# Fitting a nanobody to a helical face of FliS

How can a binder grip a surface where greasy side chains lie among charged ones? The flagellar export chaperone FliS from Caldimicrobium sp. posed this problem on a helical face where leucine, isoleucine and valine were interspersed with glutamate, aspartate and lysine. Covering nonpolar groups is generally favorable, but burying a charge without a partner is costly.

Target sequence: MVRPQPRYLEKEVLSANPAAHVVLLYNRAIALLKQILMAESEEDEVKRVKIRAEAFSKVVDILNYLKACLNFEKGGEIAKNLNEIYEVLIEELIRASIRWDEKPVRDSIEILEKLRDAFYAIGRA

Starting nanobody: QVQLQESGGGSVQAGGSLKLSCAASGRISILYAMGWFRQAPGQDREFVATIRIRGRTNYADSVKGRFTISRDNAKNTGYLQMNSLKPEDTAVYYCAAGSILLMRSPDEFDYWGQGTQVTVSS

Computed backbone of the complex, before any changes:
Amino acid sequence: MVRPQPRYLEKEVLSANPAAHVVLLYNRAIALLKQILMAESEEDEVKRVKIRAEAFSKVVDILNYLKACLNFEKGGEIAKNLNEIYEVLIEELIRASIRWDEKPVRDSIEILEKLRDAFYAIGRA
Amino acid sequence: QVQLQESGGGSVQAGGSLKLSCAASGRISILYAMGWFRQAPGQDREFVATIRIRGRTNYADSVKGRFTISRDNAKNTGYLQMNSLKPEDTAVYYCAAGSILLMRSPDEFDYWGQGTQVTVSS
């Protein structure tokens, strides 16, 4: 299969069902969190802190967006559960960004991977 | 790396009460739901109750009004208060953890205790 054209990719993203869009956002957040962990190998403390601060901010933005997109009327209990998860993740990641702690970052990756896999399975059903 | 240990099982007469405890050891994400399942001889494992970090609960219809699930996050411990027990409540009760979304299926939980026997005599 030939790699899609840029315009074709725009149409696919814009017309993707909510599950596929959510999977893409989870993958983005996971990649940013892994970047936060890998920044430990940066010897320059100022540069390390800047890399982490930018990545943390982007992850929090993604989580706030996902939270704002929840449909409580149709999503019921799942939407309530997701809202709680996003709120706790945001709180823990903000705390880790102020005083570095890798544990919430690693926990967030694990949880987002589980969520991504669940939404991926829903999107294919 | 996460271990769950149930306690509080035993024998009781119909109409009686028992309180089960589930102590979690090791590292456990506070985002995980905790739950109770039960299994009678020759039956599949049956959903009983779940509770999330902020206290939202779900119950099987067969136990609503009689059972109360709770958790103490500071102690990493879950509880199941079982009142008005019936002989049909006789089963091995399992503590479960690790589910993230609303879950009534055993397949959605990553961590399990060894089980504790509850026997309700008529």

Every structure and outcome described here was computed, not measured. Residues are numbered sequentially along each chain, without an antibody numbering scheme. Each step mutated the nanobody and compared the result with the parent sequence, the best design up to that point.

## The CDR2 and CDR3 loops

The first mutation, p.Asp110Trp in CDR3, left predicted binding about the same. Aspartate had formed a salt bridge with target Lys114, whereas tryptophan packed against that lysine. Contact with its hydrocarbon stem may have compensated for the lost charge pair.

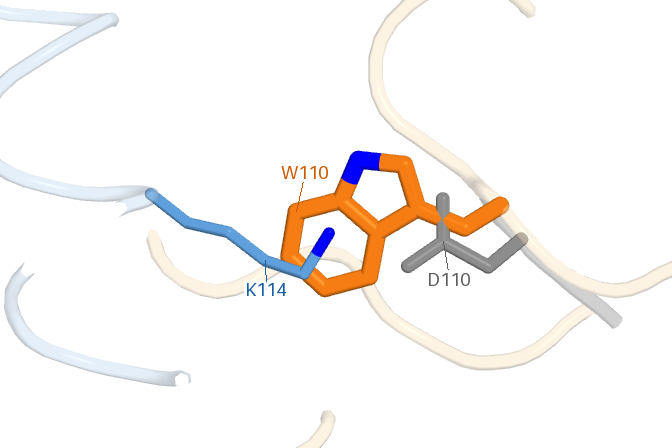
p.Asp110Trp beside target Lys114, with the old side chain in gray, the new one in orange and the target in blue. In every panel, a dashed line is a polar contact in that particular model; the text follows the consensus of the predictions, so the two can differ.

In CDR2, p.Arg56Met also came out level in the prediction. Arginine had bridged to target Glu77 and Glu84, packed against Lys80 and Asn81, and hydrogen-bonded to Asn81. Methionine only grazed this region, so the contacts did not explain why the exchange cost so little.

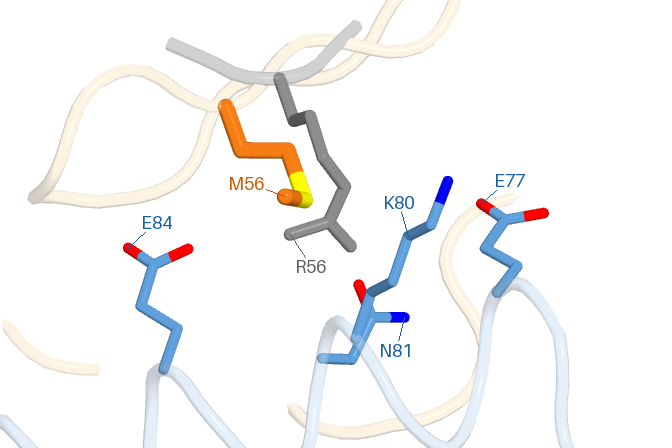
p.Arg56Met with target Glu77, Lys80, Asn81 and Glu84.

The calculation was indifferent to p.Leu102Gly in CDR3. Leucine had merely brushed target Glu77 and Asn81, and glycine made no lasting contact. In this pose, the side chain apparently contributed little.

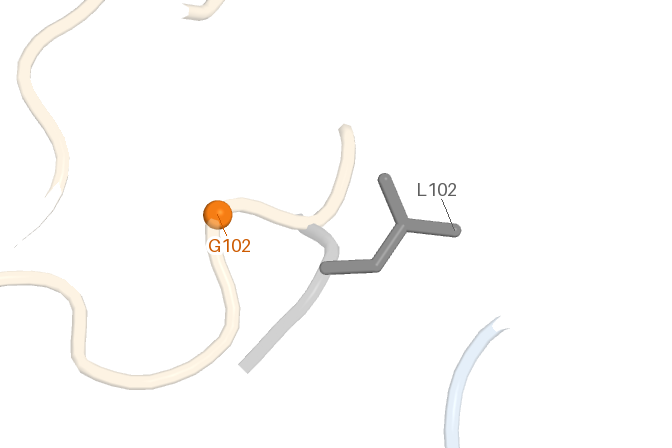
p.Leu102Gly, with the old binder overlaid on the new pose and no target residue near enough to draw.

With p.Asn58Arg in CDR2, the modelled interface neither improved nor deteriorated. A hydrogen bond to target Glu77 became a salt bridge with added packing, but binder Arg56 lost its own bridge to that glutamate. The new arginine may simply have taken over an existing role.

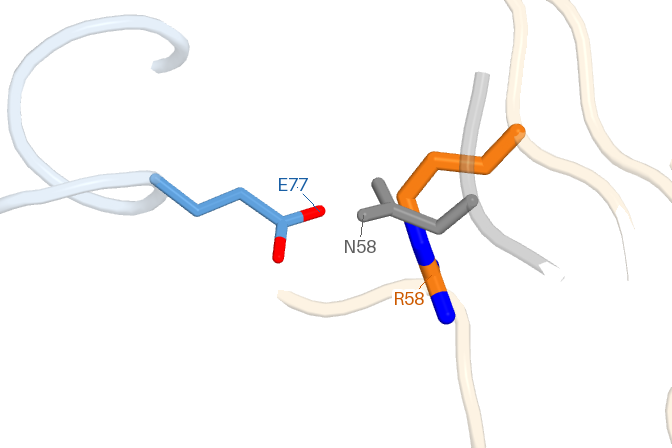
p.Asn58Arg with target Glu77.

Another aromatic replacement, p.Asp110Tyr, matched the parent sequence in silico. Like tryptophan, tyrosine gave up the salt bridge and lay against target Lys114, suggesting that this lysine accepted either kind of partner.

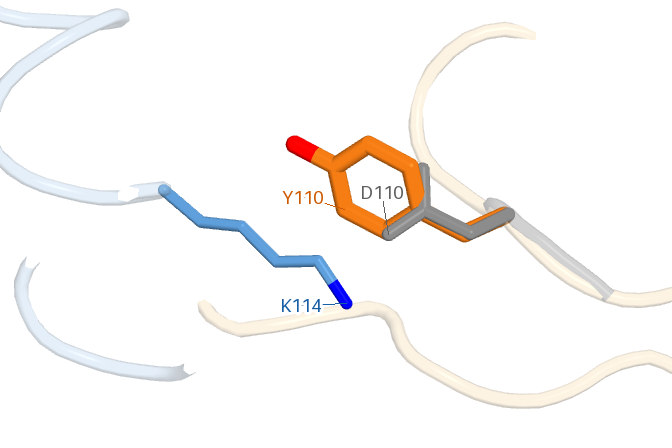
p.Asp110Tyr with target Lys114, the old binder overlaid on the new pose.

The CDR3 mutation p.Gly98Lys was predicted to diminish binding. The glycine backbone had hydrogen-bonded to target Lys114, and the variant could not be placed reliably on the target. A long, positive side chain may have crowded the loop or repelled that lysine.

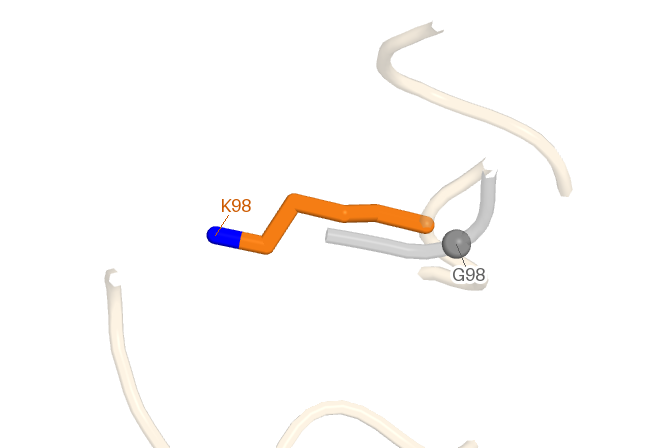
p.Gly98Lys overlaid on the earlier design's pose, with no target residue near enough to draw.

## The loops around the nonpolar patch

Together, p.Ile30Val and p.Tyr32Ser in CDR1 made no appreciable difference to the prediction. Isoleucine had packed against target Val88, while valine only skimmed Asp107. Serine lost the tyrosine's hydrogen bond to target Glu110. Neither original contact seemed essential in this pose, although the mutations were not tested separately.

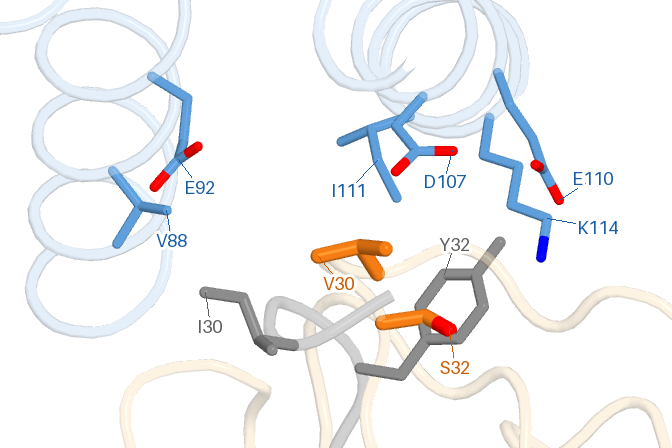
p.Ile30Val and p.Tyr32Ser with target Val88, Glu92, Asp107, Glu110, Ile111 and Lys114.

The charge reversal p.Arg52Glu in CDR2 was disfavored by the calculation. Arginine had packed against and hydrogen-bonded to target Asn81 while pairing with Glu84. The variant yielded no trustworthy pose, plausibly because it brought a negative charge toward an already acidic helix.

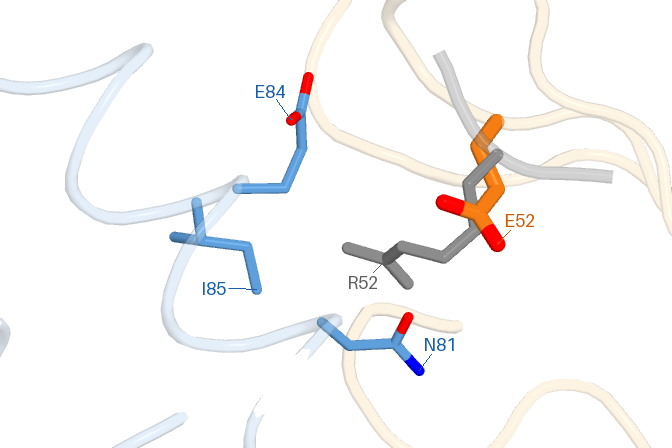
p.Arg52Glu with target Asn81, Glu84 and Ile85.

In CDR3, p.Leu101Phe performed on a par with the parent sequence in silico. Phenylalanine retained leucine's packing against target Leu82 and Leu115, reached Ala118 and gained a backbone hydrogen bond to Asn81. There was evidently room for a ring, but no clear reward. The starting nanobody remained the parent sequence.

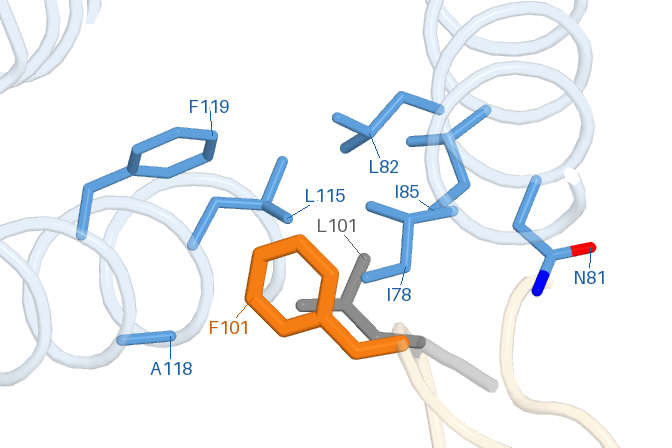
p.Leu101Phe with target Ile78, Asn81, Leu82, Ile85, Leu115, Ala118 and Phe119.

The CDR1 mutation p.Leu31Ile came out far ahead in the prediction and was carried forward. Leucine had rested against target Ile85, Val88, Leu89 and Ile111, yet isoleucine made no persistent contact. Instead, the pose shifted: binder Ile30 packed against target Ile111, and binder Tyr32 packed against and hydrogen-bonded to Glu84. Binder Arg52 lost its bridge to Glu84, and binder Leu101 left target Leu82.

Isoleucine branches closer to the backbone than leucine does, which may have favored a different seating of the loop. The gain seemed to come from this rearrangement, a reminder that even a conservative mutation can reorganize an interface.

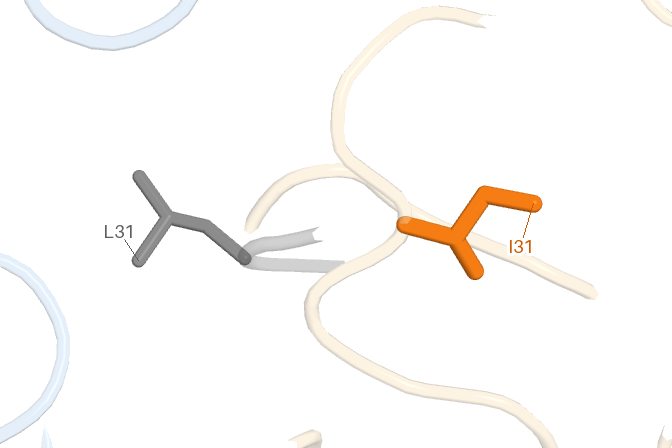
p.Leu31Ile, with the old binder overlaid on the new pose and no target residue near enough to draw.

## Along CDR3

The pair p.Ser99Leu and p.Arg104Gly was predicted to boost binding, and both joined the parent sequence. Serine had hydrogen-bonded to target Lys114, whereas leucine packed against both Glu110 and Lys114, presumably along their nonpolar stems. Arginine had made only glancing contact with target Glu77, and glycine made none that lasted. Binder Ser29 also gained a hydrogen bond to target Asp107. Neither mutation could be credited alone.

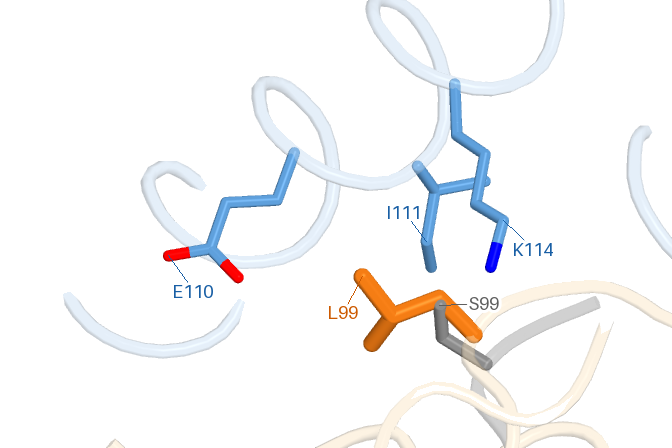
p.Ser99Leu with target Glu110, Ile111 and Lys114.

The modelled interface held steady with p.Met103Gly, which was not retained. Methionine's packing against target Ile78 disappeared, as did binder Leu102's packing against Asn81. These contacts appeared dispensable in this background.

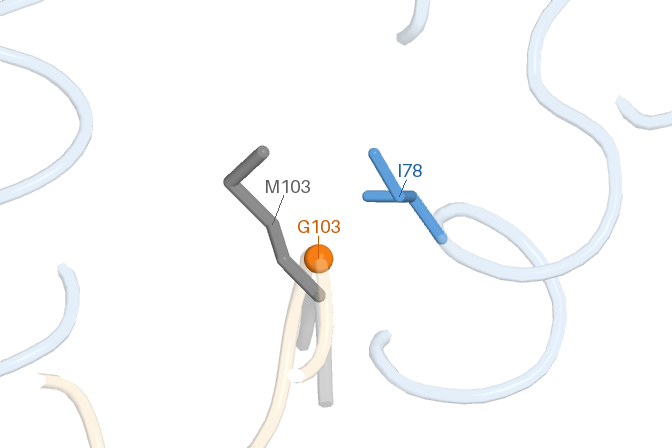
p.Met103Gly with target Ile78.

The next step, p.Glu108Phe, underperformed in silico. Neither side chain touched the target consistently. Elsewhere, binder Arg54 stopped packing against target Glu84 and binder Leu102 against Asn81, while CDR1 gained contacts. These mixed changes offered no clear explanation.

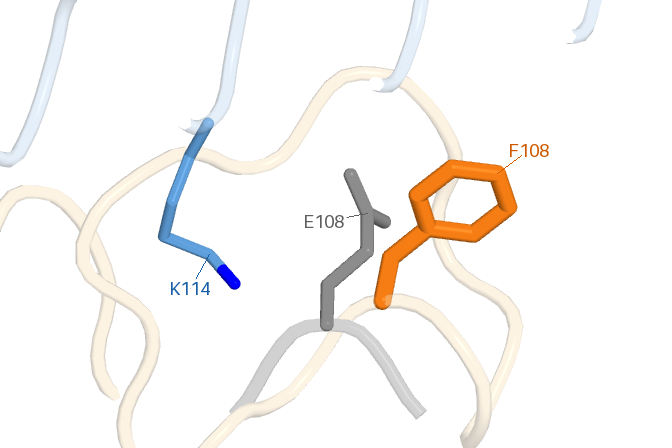
p.Glu108Phe with target Lys114.

## CDR1, CDR2 and their acidic partners

With p.Ser29Arg in CDR1, the modelled interface improved, and the variant became the parent sequence. Serine had packed against target Lys103 and hydrogen-bonded to Asp107 through both its side chain and its backbone. Arginine kept only the backbone bond, while binder Met103 gained packing against target Ile122. A positive charge may have suited the acidic surroundings, but it formed no salt bridge, and the cause remained uncertain.

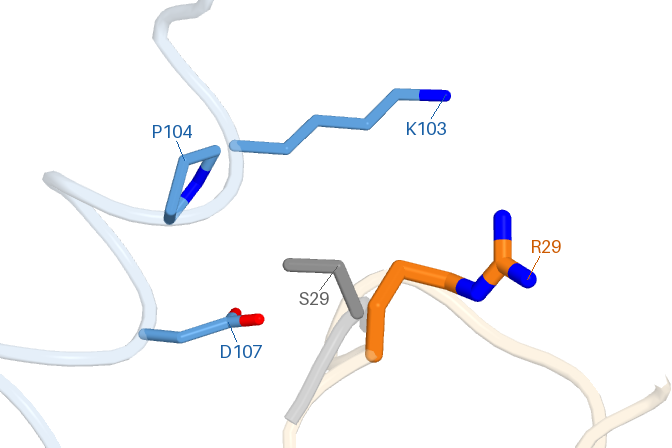
p.Ser29Arg with target Lys103, Pro104 and Asp107.

Next door, p.Ile30Asn came out far behind in the prediction. Isoleucine had nestled among target Glu92, Pro104, Asp107 and Ile111. Asparagine preserved the backbone hydrogen bond to Asp107 but lost that packing, and binder Tyr32 let go of target Glu84. A new salt bridge from binder Arg29 to target Glu110 did not compensate. The polar amide probably suited this niche poorly. Valine had been tolerated earlier, but it was nonpolar and was tested alongside another mutation, before the pose shifted.

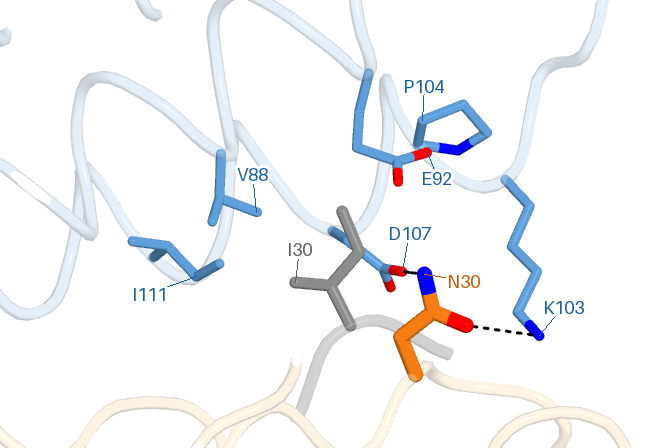
p.Ile30Asn with target Val88, Glu92, Lys103, Pro104, Asp107 and Ile111.

In CDR2, p.Arg56Tyr was strongly disfavored by the calculation. Arginine had bridged to target Glu77 and Glu84 and hydrogen-bonded to Asn81, despite lying near the positive Lys80. Tyrosine only brushed Glu77. Because methionine had shed the same bonds harmlessly, lost charge alone was an incomplete explanation. The rigid ring may have fitted badly, or Arg56 may have mattered more once binder Arg52 no longer paired with Glu84.

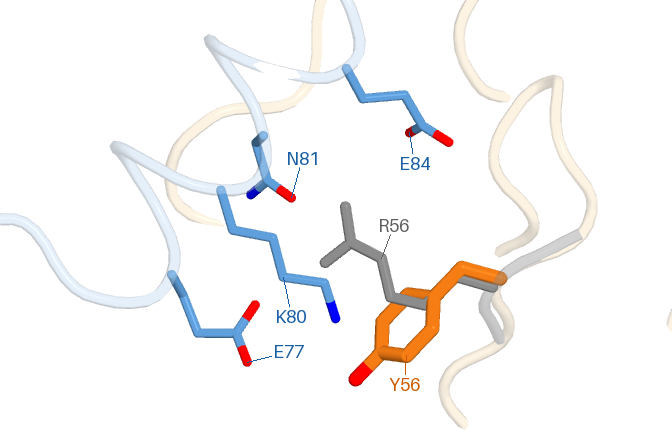
p.Arg56Tyr with target Glu77, Lys80, Asn81 and Glu84.

## The interface as a whole

The best design combined p.Ser29Arg, p.Leu31Ile, p.Ser99Leu and p.Arg104Gly. It far outperformed the starting nanobody in silico, and its interface was predicted with confidence.

Final nanobody: QVQLQESGGGSVQAGGSLKLSCAASGRIRIIYAMGWFRQAPGQDREFVATIRIRGRTNYADSVKGRFTISRDNAKNTGYLQMNSLKPEDTAVYYCAAGLILLMGSPDEFDYWGQGTQVTVSS

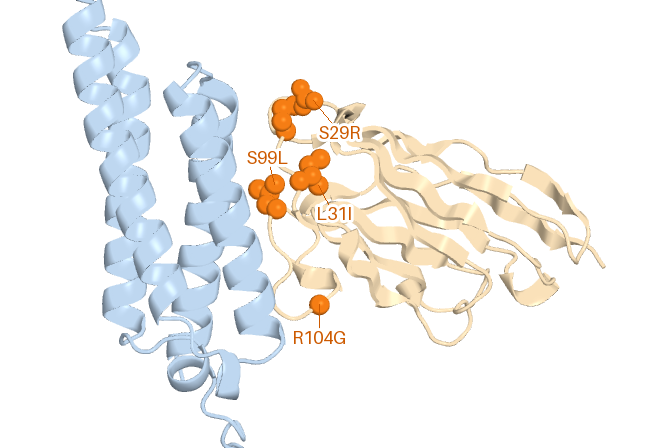
The final complex, with the target in pale blue, the binder in pale orange and side chains that differ from the start as orange spheres.

The predictions favored nonpolar packing flanked by polar anchors. In CDR1, they preferred isoleucine at position 30, against target Pro104 and Ile111, with the loop backbone bonded to Asp107. Isoleucine at 31 and arginine at 29 helped, apparently indirectly, and Tyr32 lay against target Glu84 and Ile85.

In CDR2, the favored design met the acidic helix with arginines: Arg54 paired with target Glu87 and Glu91, Arg56 paired with Glu77 and Glu84, and Arg52 hydrogen-bonded to Asn81. In CDR3, the aliphatic Leu99, Ile100 and Leu102 together covered target Leu82, Ile85, Lys114 and Leu115, while the backbone bonded to Asn81. Binder Asp110 paired with target Lys114, although aromatic residues had served equally well in the starting pose.

The calculations argued against asparagine at binder position 30, glutamate at 52, tyrosine at 56, lysine at 98 and phenylalanine at 108. Extra contacts alone did not guarantee a predicted gain, and the value of each side chain was best judged in the pose that the whole binder adopted.